The target was a DUF3293 domain-containing protein from Francisellaceae.

Target sequence: MNKVQSQMCDLYFNTLFEVPVKPNKYPTQFAIITAYNPMNKSLSESENISRNKILEKELKQKYDWIYQINGFDKDTKHKENGFMFNAESLDEACNLGEKYSQDAIYFVIDSILYVSKCSKDLREFIKVGGFLARIC

Starting nanobody, numbered sequentially along the chain: QLQLVESGGGLVQAGGSMRLSCAASGSISGYINGWHRQAPGKQRELVAAILNSVTYYDDSVKGRFTISRDNTKNTVYLQMNSLKVEDTAVYYCARIPIKYEDHPNYWGQGTQVTVSS

The predicted pose of the binder on its target:
Amino acid sequence: MNKVQSQMCDLYFNTLFEVPVKPNKYPTQFAIITAYNPMNKSLSESENISRNKILEKELKQKYDWIYQINGFDKDTKHKENGFMFNAESLDEACNLGEKYSQDAIYFVIDSILYVSKCSKDLREFIKVGGFLARIC
Amino acid sequence: QLQLVESGGGLVQAGGSMRLSCAASGSISGYINGWHRQAPGKQRELVAAILNSVTYYDDSVKGRFTISRDNTKNTVYLQMNSLKVEDTAVYYCARIPIKYEDHPNYWGQGTQVTVSS
């Protein structure tokens, strides 16, 4: 287990996804980010919605492939609404996650789901599994 | 302790205009500043939000409402044009942090907007 993997929260490997409106096609790589619950601390629903609406507008200013995707833990059913978008690099996605005080983000390459810490010193693709296998 | 004070509400006829102000006792820069509204018997809903140059508007108000802010006066504005009876609500301003450690969000006490037909 490398240094970054040993610092990764186990819950990130247990996440399933809902895609309310399925895209016609998926790009070869994309990121998944939420503005919900910065640093995994619960906020009120109105705070989380406000943060996500601003994030969505920011994404729409830069990317042309953006869809809602909601992550949840299959055991606890804790759910966080988020967005998938055609990020060009891990650094780009992590910079955005860091802006919204997110501990980690997901990144998908060729249908393989990865997770990465947003902190510059800890950025690394850590394999979680197949992305489509986690769509409910 | 940050205080937010809304002003500018009142009675207006449908089709009219009104400008709400939200005066903050401290800095609003670097936070999400928003306007929410709550009609009788309904839940509070986000109407508009601003962070730096990025703005959000609910579909029901797009093209009619404009959010803006003046960082030198620590004031957030909501310009409401072409008002409809459905816009009748208590309007609340909020300051919501991007960084969690900065503090919880703050809300004003609200200002009533009543649109008569």

All structures and outcomes described here were predicted by computation, and none was measured in the laboratory.

## Candidate 1: I98L

The replacement I98L, in the binder's CDR3, was predicted to boost binding greatly over the starting design. Ile98 had rested against target Lys99 and Tyr100, with a backbone hydrogen bond to target Arg51. Leucine kept these contacts and added a backbone bond to target Ser101. Moving the side-chain branch away from the backbone probably let the loop settle more comfortably while keeping its hydrophobic bulk. This candidate became the reference, the design on which further replacements were made and judged.

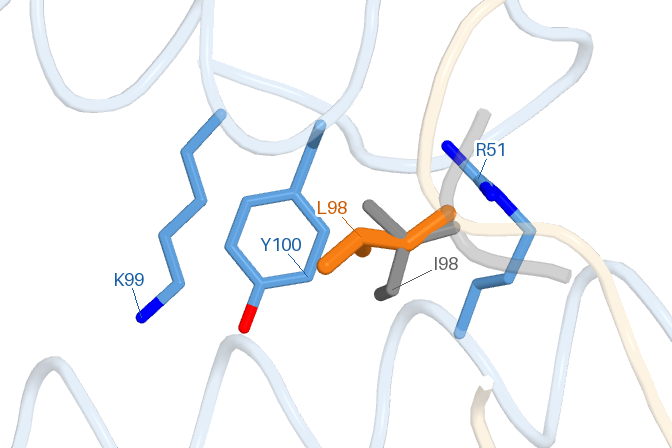
I98L is shown with the old side chain in gray, the new one in orange, and target Arg51, Lys99 and Tyr100 in blue. In every panel, a dashed line is a polar contact in that particular model; the text goes by what most predictions agree on, which may be fewer bonds.

## Candidate 2: Y100G

With Y100G in CDR3, predicted binding was reduced. In the reference, the binder's Tyr100 lay against Met39 and Lys41 in a target loop. Glycine preserved the backbone hydrogen bond to target Ser101 but had no side chain to cover that loop. The lost packing, perhaps together with glycine's flexibility, was the likely cost. Tyrosine was retained.

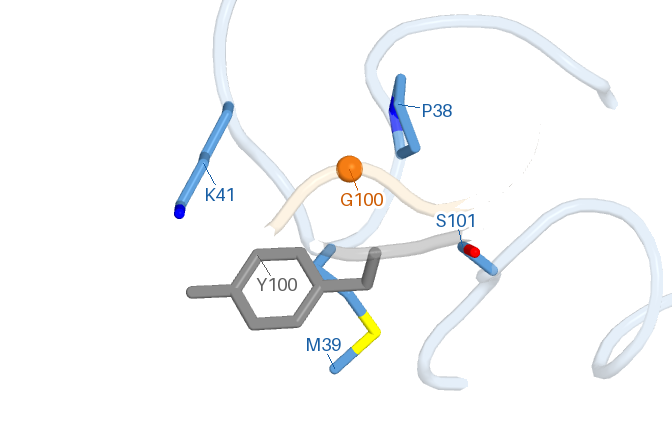
Y100G is shown with target Pro38, Met39, Lys41 and Ser101.

## Candidate 3: V54I and T55I

The CDR2 pair V54I and T55I was superior to the reference by the score. Binder Val54 had touched Ile54 and Lys57 on a target helix, and the longer isoleucine also reached target Glu58. Binder position 55 only grazed target Lys57, whether it held threonine or isoleucine. The added contact belonged to position 54, but this comparison could not assign the gain to either replacement. Both were carried forward.

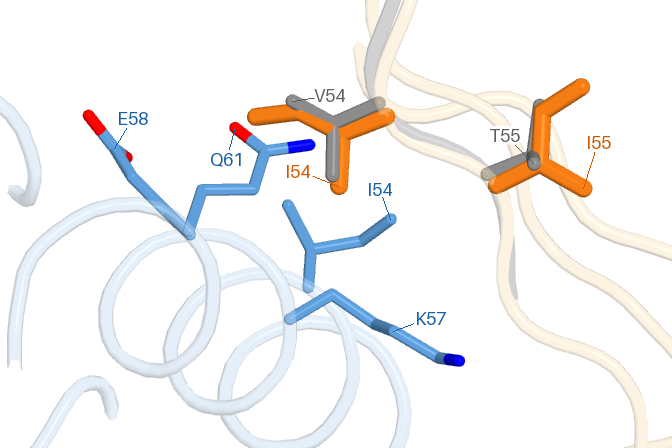
V54I and T55I appear beside target Ile54, Lys57, Glu58 and Gln61.

## Candidate 4: I96N and L98Q

Together, I96N and L98Q in CDR3 were predicted to diminish binding sharply. Asn96 stayed against target Glu47 and Arg51, as isoleucine had, and added hydrogen bonds to target Ser50 and the Glu47 backbone. Gln98 kept the backbone bond to target Ser101 but lost the one to Arg51, along with the packing against target Lys99 and Tyr100.

Elsewhere, binder His36 switched its hydrogen bond from target Ser50 to Ser46, and binder Tyr56 and Lys62 were no longer close to target Lys57. The new polar bonds apparently did not repay the loss of hydrophobic packing, although the two replacements were not separated. Neither was kept.

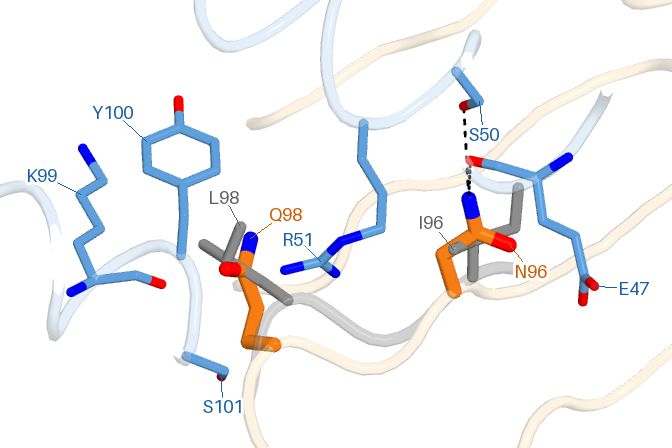
I96N and L98Q are drawn with target Glu47, Ser50, Arg51, Lys99, Tyr100 and Ser101.

## Candidate 5: I32L

In CDR1, I32L was far inferior by the score. Ile32 had sat against target Arg51 and Ile54, and leucine touched both while also reaching target Ser50. The contacts therefore did not explain the drop. Isoleucine's shape may simply have fitted better between the nanobody and the helix. The reference kept Ile32.

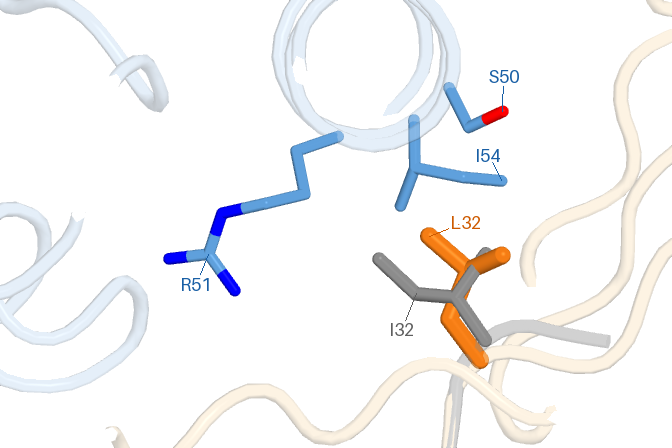
I32L is seen next to target Ser50, Arg51 and Ile54.

## Candidate 6: P97S

Predicted binding was improved by P97S in CDR3. Proline and serine made the same backbone hydrogen bond to target Arg51, so no new contact accounted for the gain. Proline restricts the backbone, and a small residue without its ring may have eased the loop's fit. Ser97 became part of the reference.

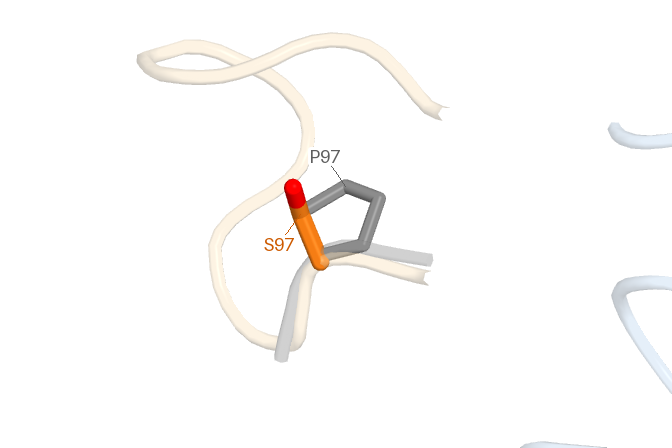
P97S is shown in close-up, with no target residue near enough to be drawn.

## Candidate 7: S97Q and L98H

Combining S97Q with L98H in CDR3 greatly reduced predicted binding. Gln97 held the backbone bond to target Arg51 and picked up contact with target Pro38, which the binder's Tyr100 lost. His98 kept leucine's partners, and binder Lys99 gained a backbone bond to target Ser101.

Little was lost in the way of contacts, so the cause remained uncertain. Glutamine may have crowded the binder's tyrosine, or the flat, polar histidine may have been a poor substitute for leucine. The pair was dropped.

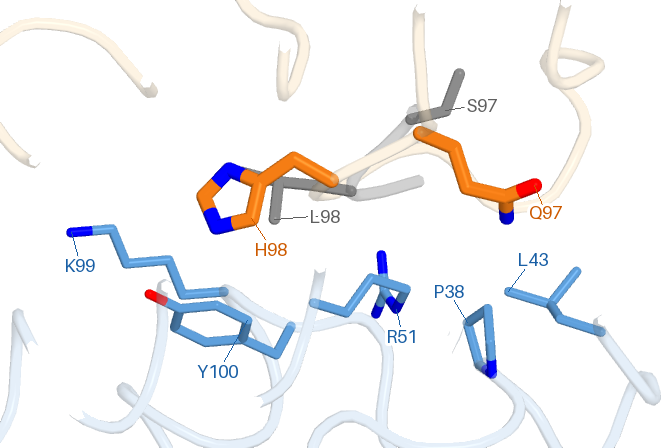
S97Q and L98H appear with target Pro38, Leu43, Arg51, Lys99 and Tyr100.

## Candidate 8: I32L

The CDR1 replacement I32L, now made on the reference carrying Ser97, was predicted to diminish binding. Leucine again added target Ser50 to isoleucine's contacts with target Arg51 and Ile54. The penalty was milder than in candidate 5, but its recurrence suggested that shape mattered more here than touching another residue. Ile32 stayed.

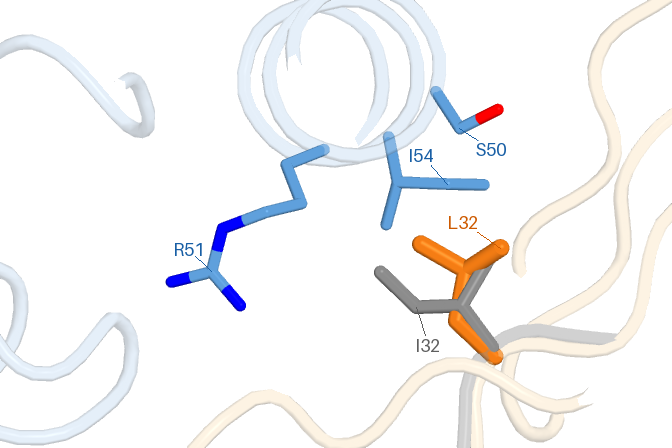
I32L is drawn alongside target Ser50, Arg51 and Ile54.

## Candidate 9: L98K

By the score, L98K in CDR3 was far inferior to the reference. Lysine still lay against target Lys99 and Tyr100 and kept the backbone bond to target Arg51, but the bond to target Ser101 disappeared. It also brought a positive charge close to that of target Lys99. Repulsion plausibly added to the cost of putting a polar group where leucine had offered a nonpolar surface. Leu98 was retained.

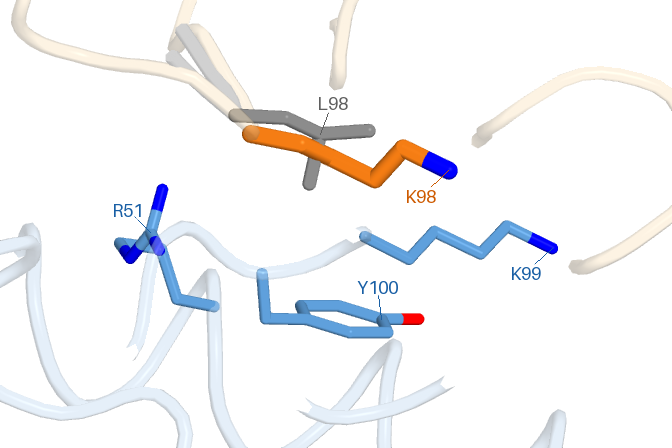
L98K is shown beside target Arg51, Lys99 and Tyr100.

## Candidate 10: I54V

Restoring the starting CDR2 residue through I54V left predicted binding essentially unchanged. Valine gave up the contact with target Glu58 and remained against target Ile54 and Lys57. Reaching Glu58 thus seemed to matter little, which hinted that T55I had contributed to the gain in candidate 3 despite its marginal contact. The reference kept isoleucine at both positions.

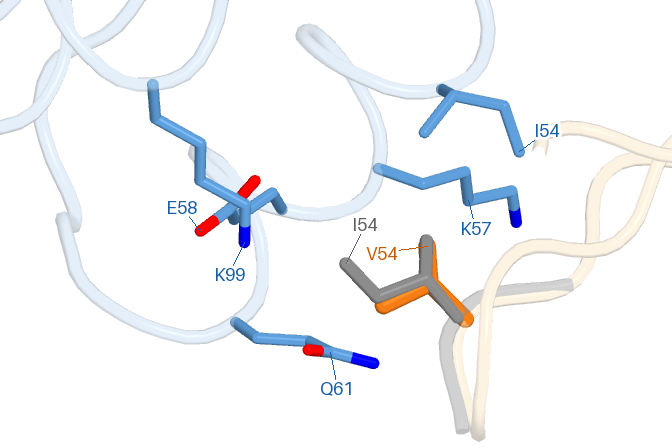
I54V appears with target Ile54, Lys57, Glu58, Gln61 and Lys99.

## Candidate 11: Y100I and N105D

The CDR3 replacements Y100I and N105D were predicted to diminish binding severely. In the reference, binder Tyr100 covered target Pro38, Lys41 and Leu43, while binder Asn105 touched and hydrogen-bonded to target Glu47. The candidate could not be placed reliably on the target, so its contacts were unknown. Aspartate might have repelled Glu47, and isoleucine might have covered the loop less well, but neither effect was isolated. Both replacements were discarded.

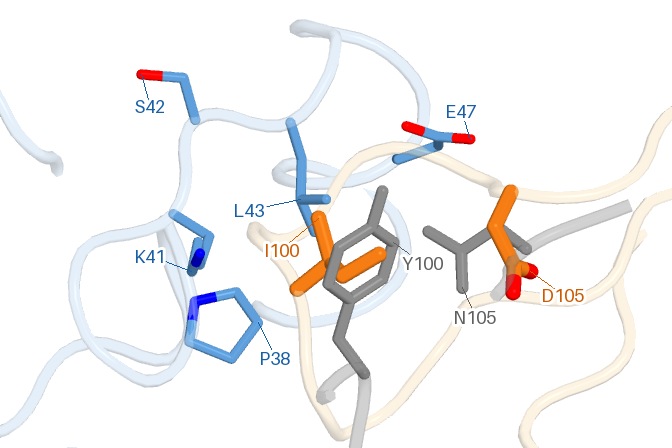
Y100I and N105D are laid onto the reference's pose, with target Pro38, Lys41, Ser42, Leu43 and Glu47.

## Candidate 12: L51I and K99T

With L51I in CDR2 and K99T in CDR3, predicted binding was much reduced. Binder residue 51 still met target Ile54, but nearby binder Ala49 no longer did. Binder Lys99 had only brushed target Ser101, and threonine made similarly faint contact with target Arg51, Lys99 and Ser101. Altered packing around target Ile54 was one possible cause, though an effect of threonine on CDR3 could not be excluded. The reference stood.

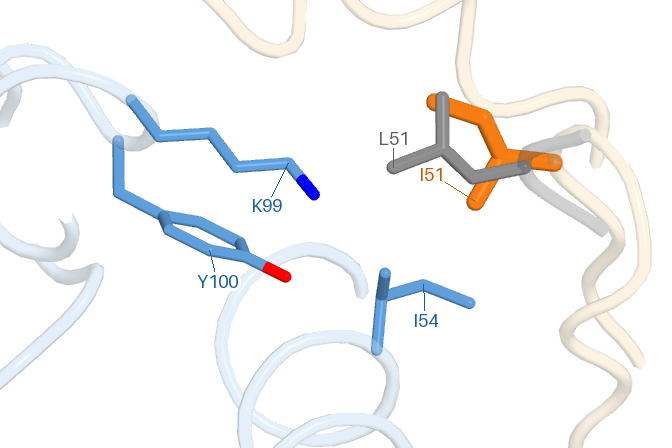
L51I is shown with target Ile54, Lys99 and Tyr100.

## Candidate 13: I32T

I32T in CDR1 proved far inferior by the score. Threonine kept isoleucine's contact with target Ile54 but not with target Arg51. Other losses accompanied it: the hydrogen bond from binder His36 to target Ser50, and the packing of binder Ala49 and Ile96 against target Ile54 and Glu47, respectively. Threonine branches like isoleucine but is smaller and polar, so this position appeared to need hydrophobic bulk as well as shape. It was not carried forward.

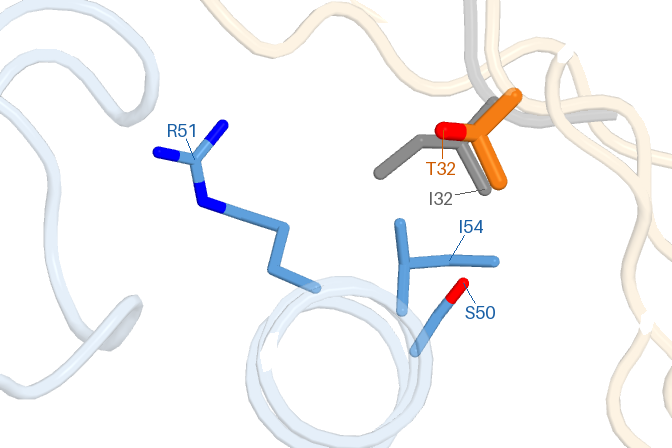
I32T is seen with target Ser50, Arg51 and Ile54.

## Candidate 14: L51R

The CDR2 replacement L51R was predicted to diminish binding greatly. Leu51 had made a hydrophobic contact with target Ile54, whereas the arginine candidate yielded no dependable binding arrangement from which to read contacts. A long, charged side chain was probably hard to accommodate against that nonpolar spot. Leucine remained in place.

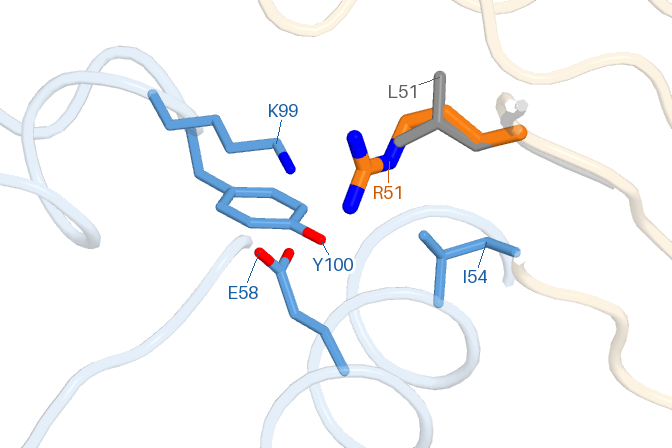
L51R is laid onto the reference's pose, beside target Ile54, Glu58, Lys99 and Tyr100.

## Candidate 15: S53V and Y100P

S53V in CDR2 and Y100P in CDR3 left the candidate about level with the reference by the score. Ser53 had scarcely reached target Gln61, and valine had no consistent partner. Pro100 kept the contact with target Pro38 but lost target Lys41 and Leu43, while binder Lys99 gained a hydrogen bond to the backbone of target Glu98. That bond, proline's rigidity or the valine may have offset the smaller footprint. Neither replacement was adopted.

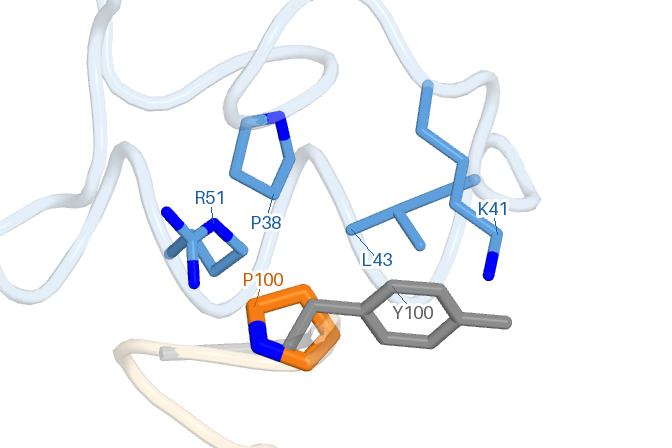
Y100P is drawn with target Pro38, Lys41, Leu43 and Arg51.

## Candidate 16: K99H

After K99H in CDR3, predicted binding was about the same. The binder's lysine had only skimmed target Ser101, and histidine lightly touched target Lys99 and Ser101. Neither side chain engaged the target much, which probably explained the tolerance. The reference was left as it was.

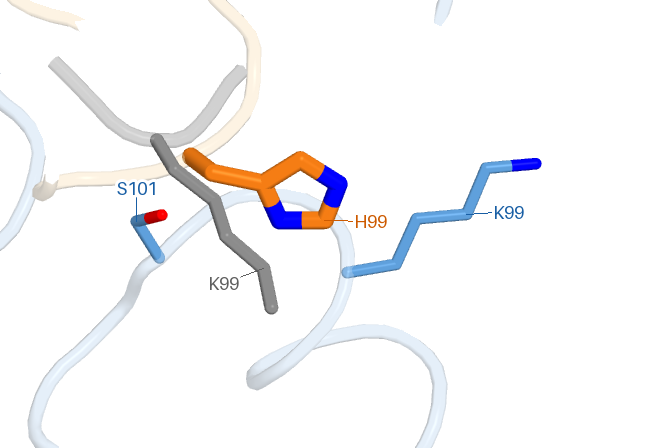
K99H appears next to target Lys99 and Ser101.

## The final design and what the target favored

The best design overall was candidate 6, which carried V54I, T55I, P97S and I98L. It was far superior to the starting nanobody by the score, and its interface was predicted with confidence.

Final sequence: QLQLVESGGGLVQAGGSMRLSCAASGSISGYINGWHRQAPGKQRELVAAILNSIIYYDDSVKGRFTISRDNTKNTVYLQMNSLKVEDTAVYYCARISLKYEDHPNYWGQGTQVTVSS

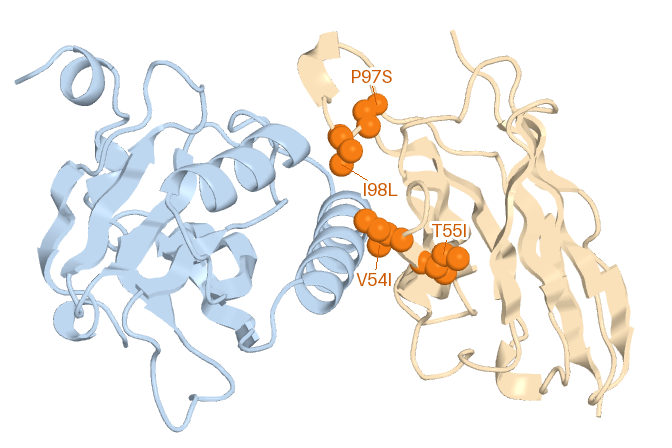
The whole final complex is shown with the target in pale blue, the binder in pale orange, and side chains that differ from the start as orange spheres.

The predictions favored closely fitted hydrophobic side chains around target Ile54, supplied by binder Ile32, Ala49, Leu51 and either isoleucine or valine at 54, with Ile55 alongside. In CDR3 they favored Leu98 against target Lys99 and Tyr100, serine over proline at 97, and backbone hydrogen bonds to target Arg51 and Ser101. Binder Tyr100 covered the target loop around Pro38, although proline was tolerated there in combination with S53V. Binder position 99 accepted lysine or histidine.

Binder Ile96, Asn105 and Trp107 met target Glu47, and binder His36, Leu46 and Tyr56 lined the same helix, but none of these was varied alone.

In the binder, the predictions argued against leucine or threonine at 32, positive charge at 51 or 98, and glycine at 100. The pairs containing polar residues at 98, isoleucine at 51 or aspartate at 105 also fared poorly, without isolating a cause. Overall, preserving the shape and nonpolar character of the central side chains served predicted binding better than simply adding contacts.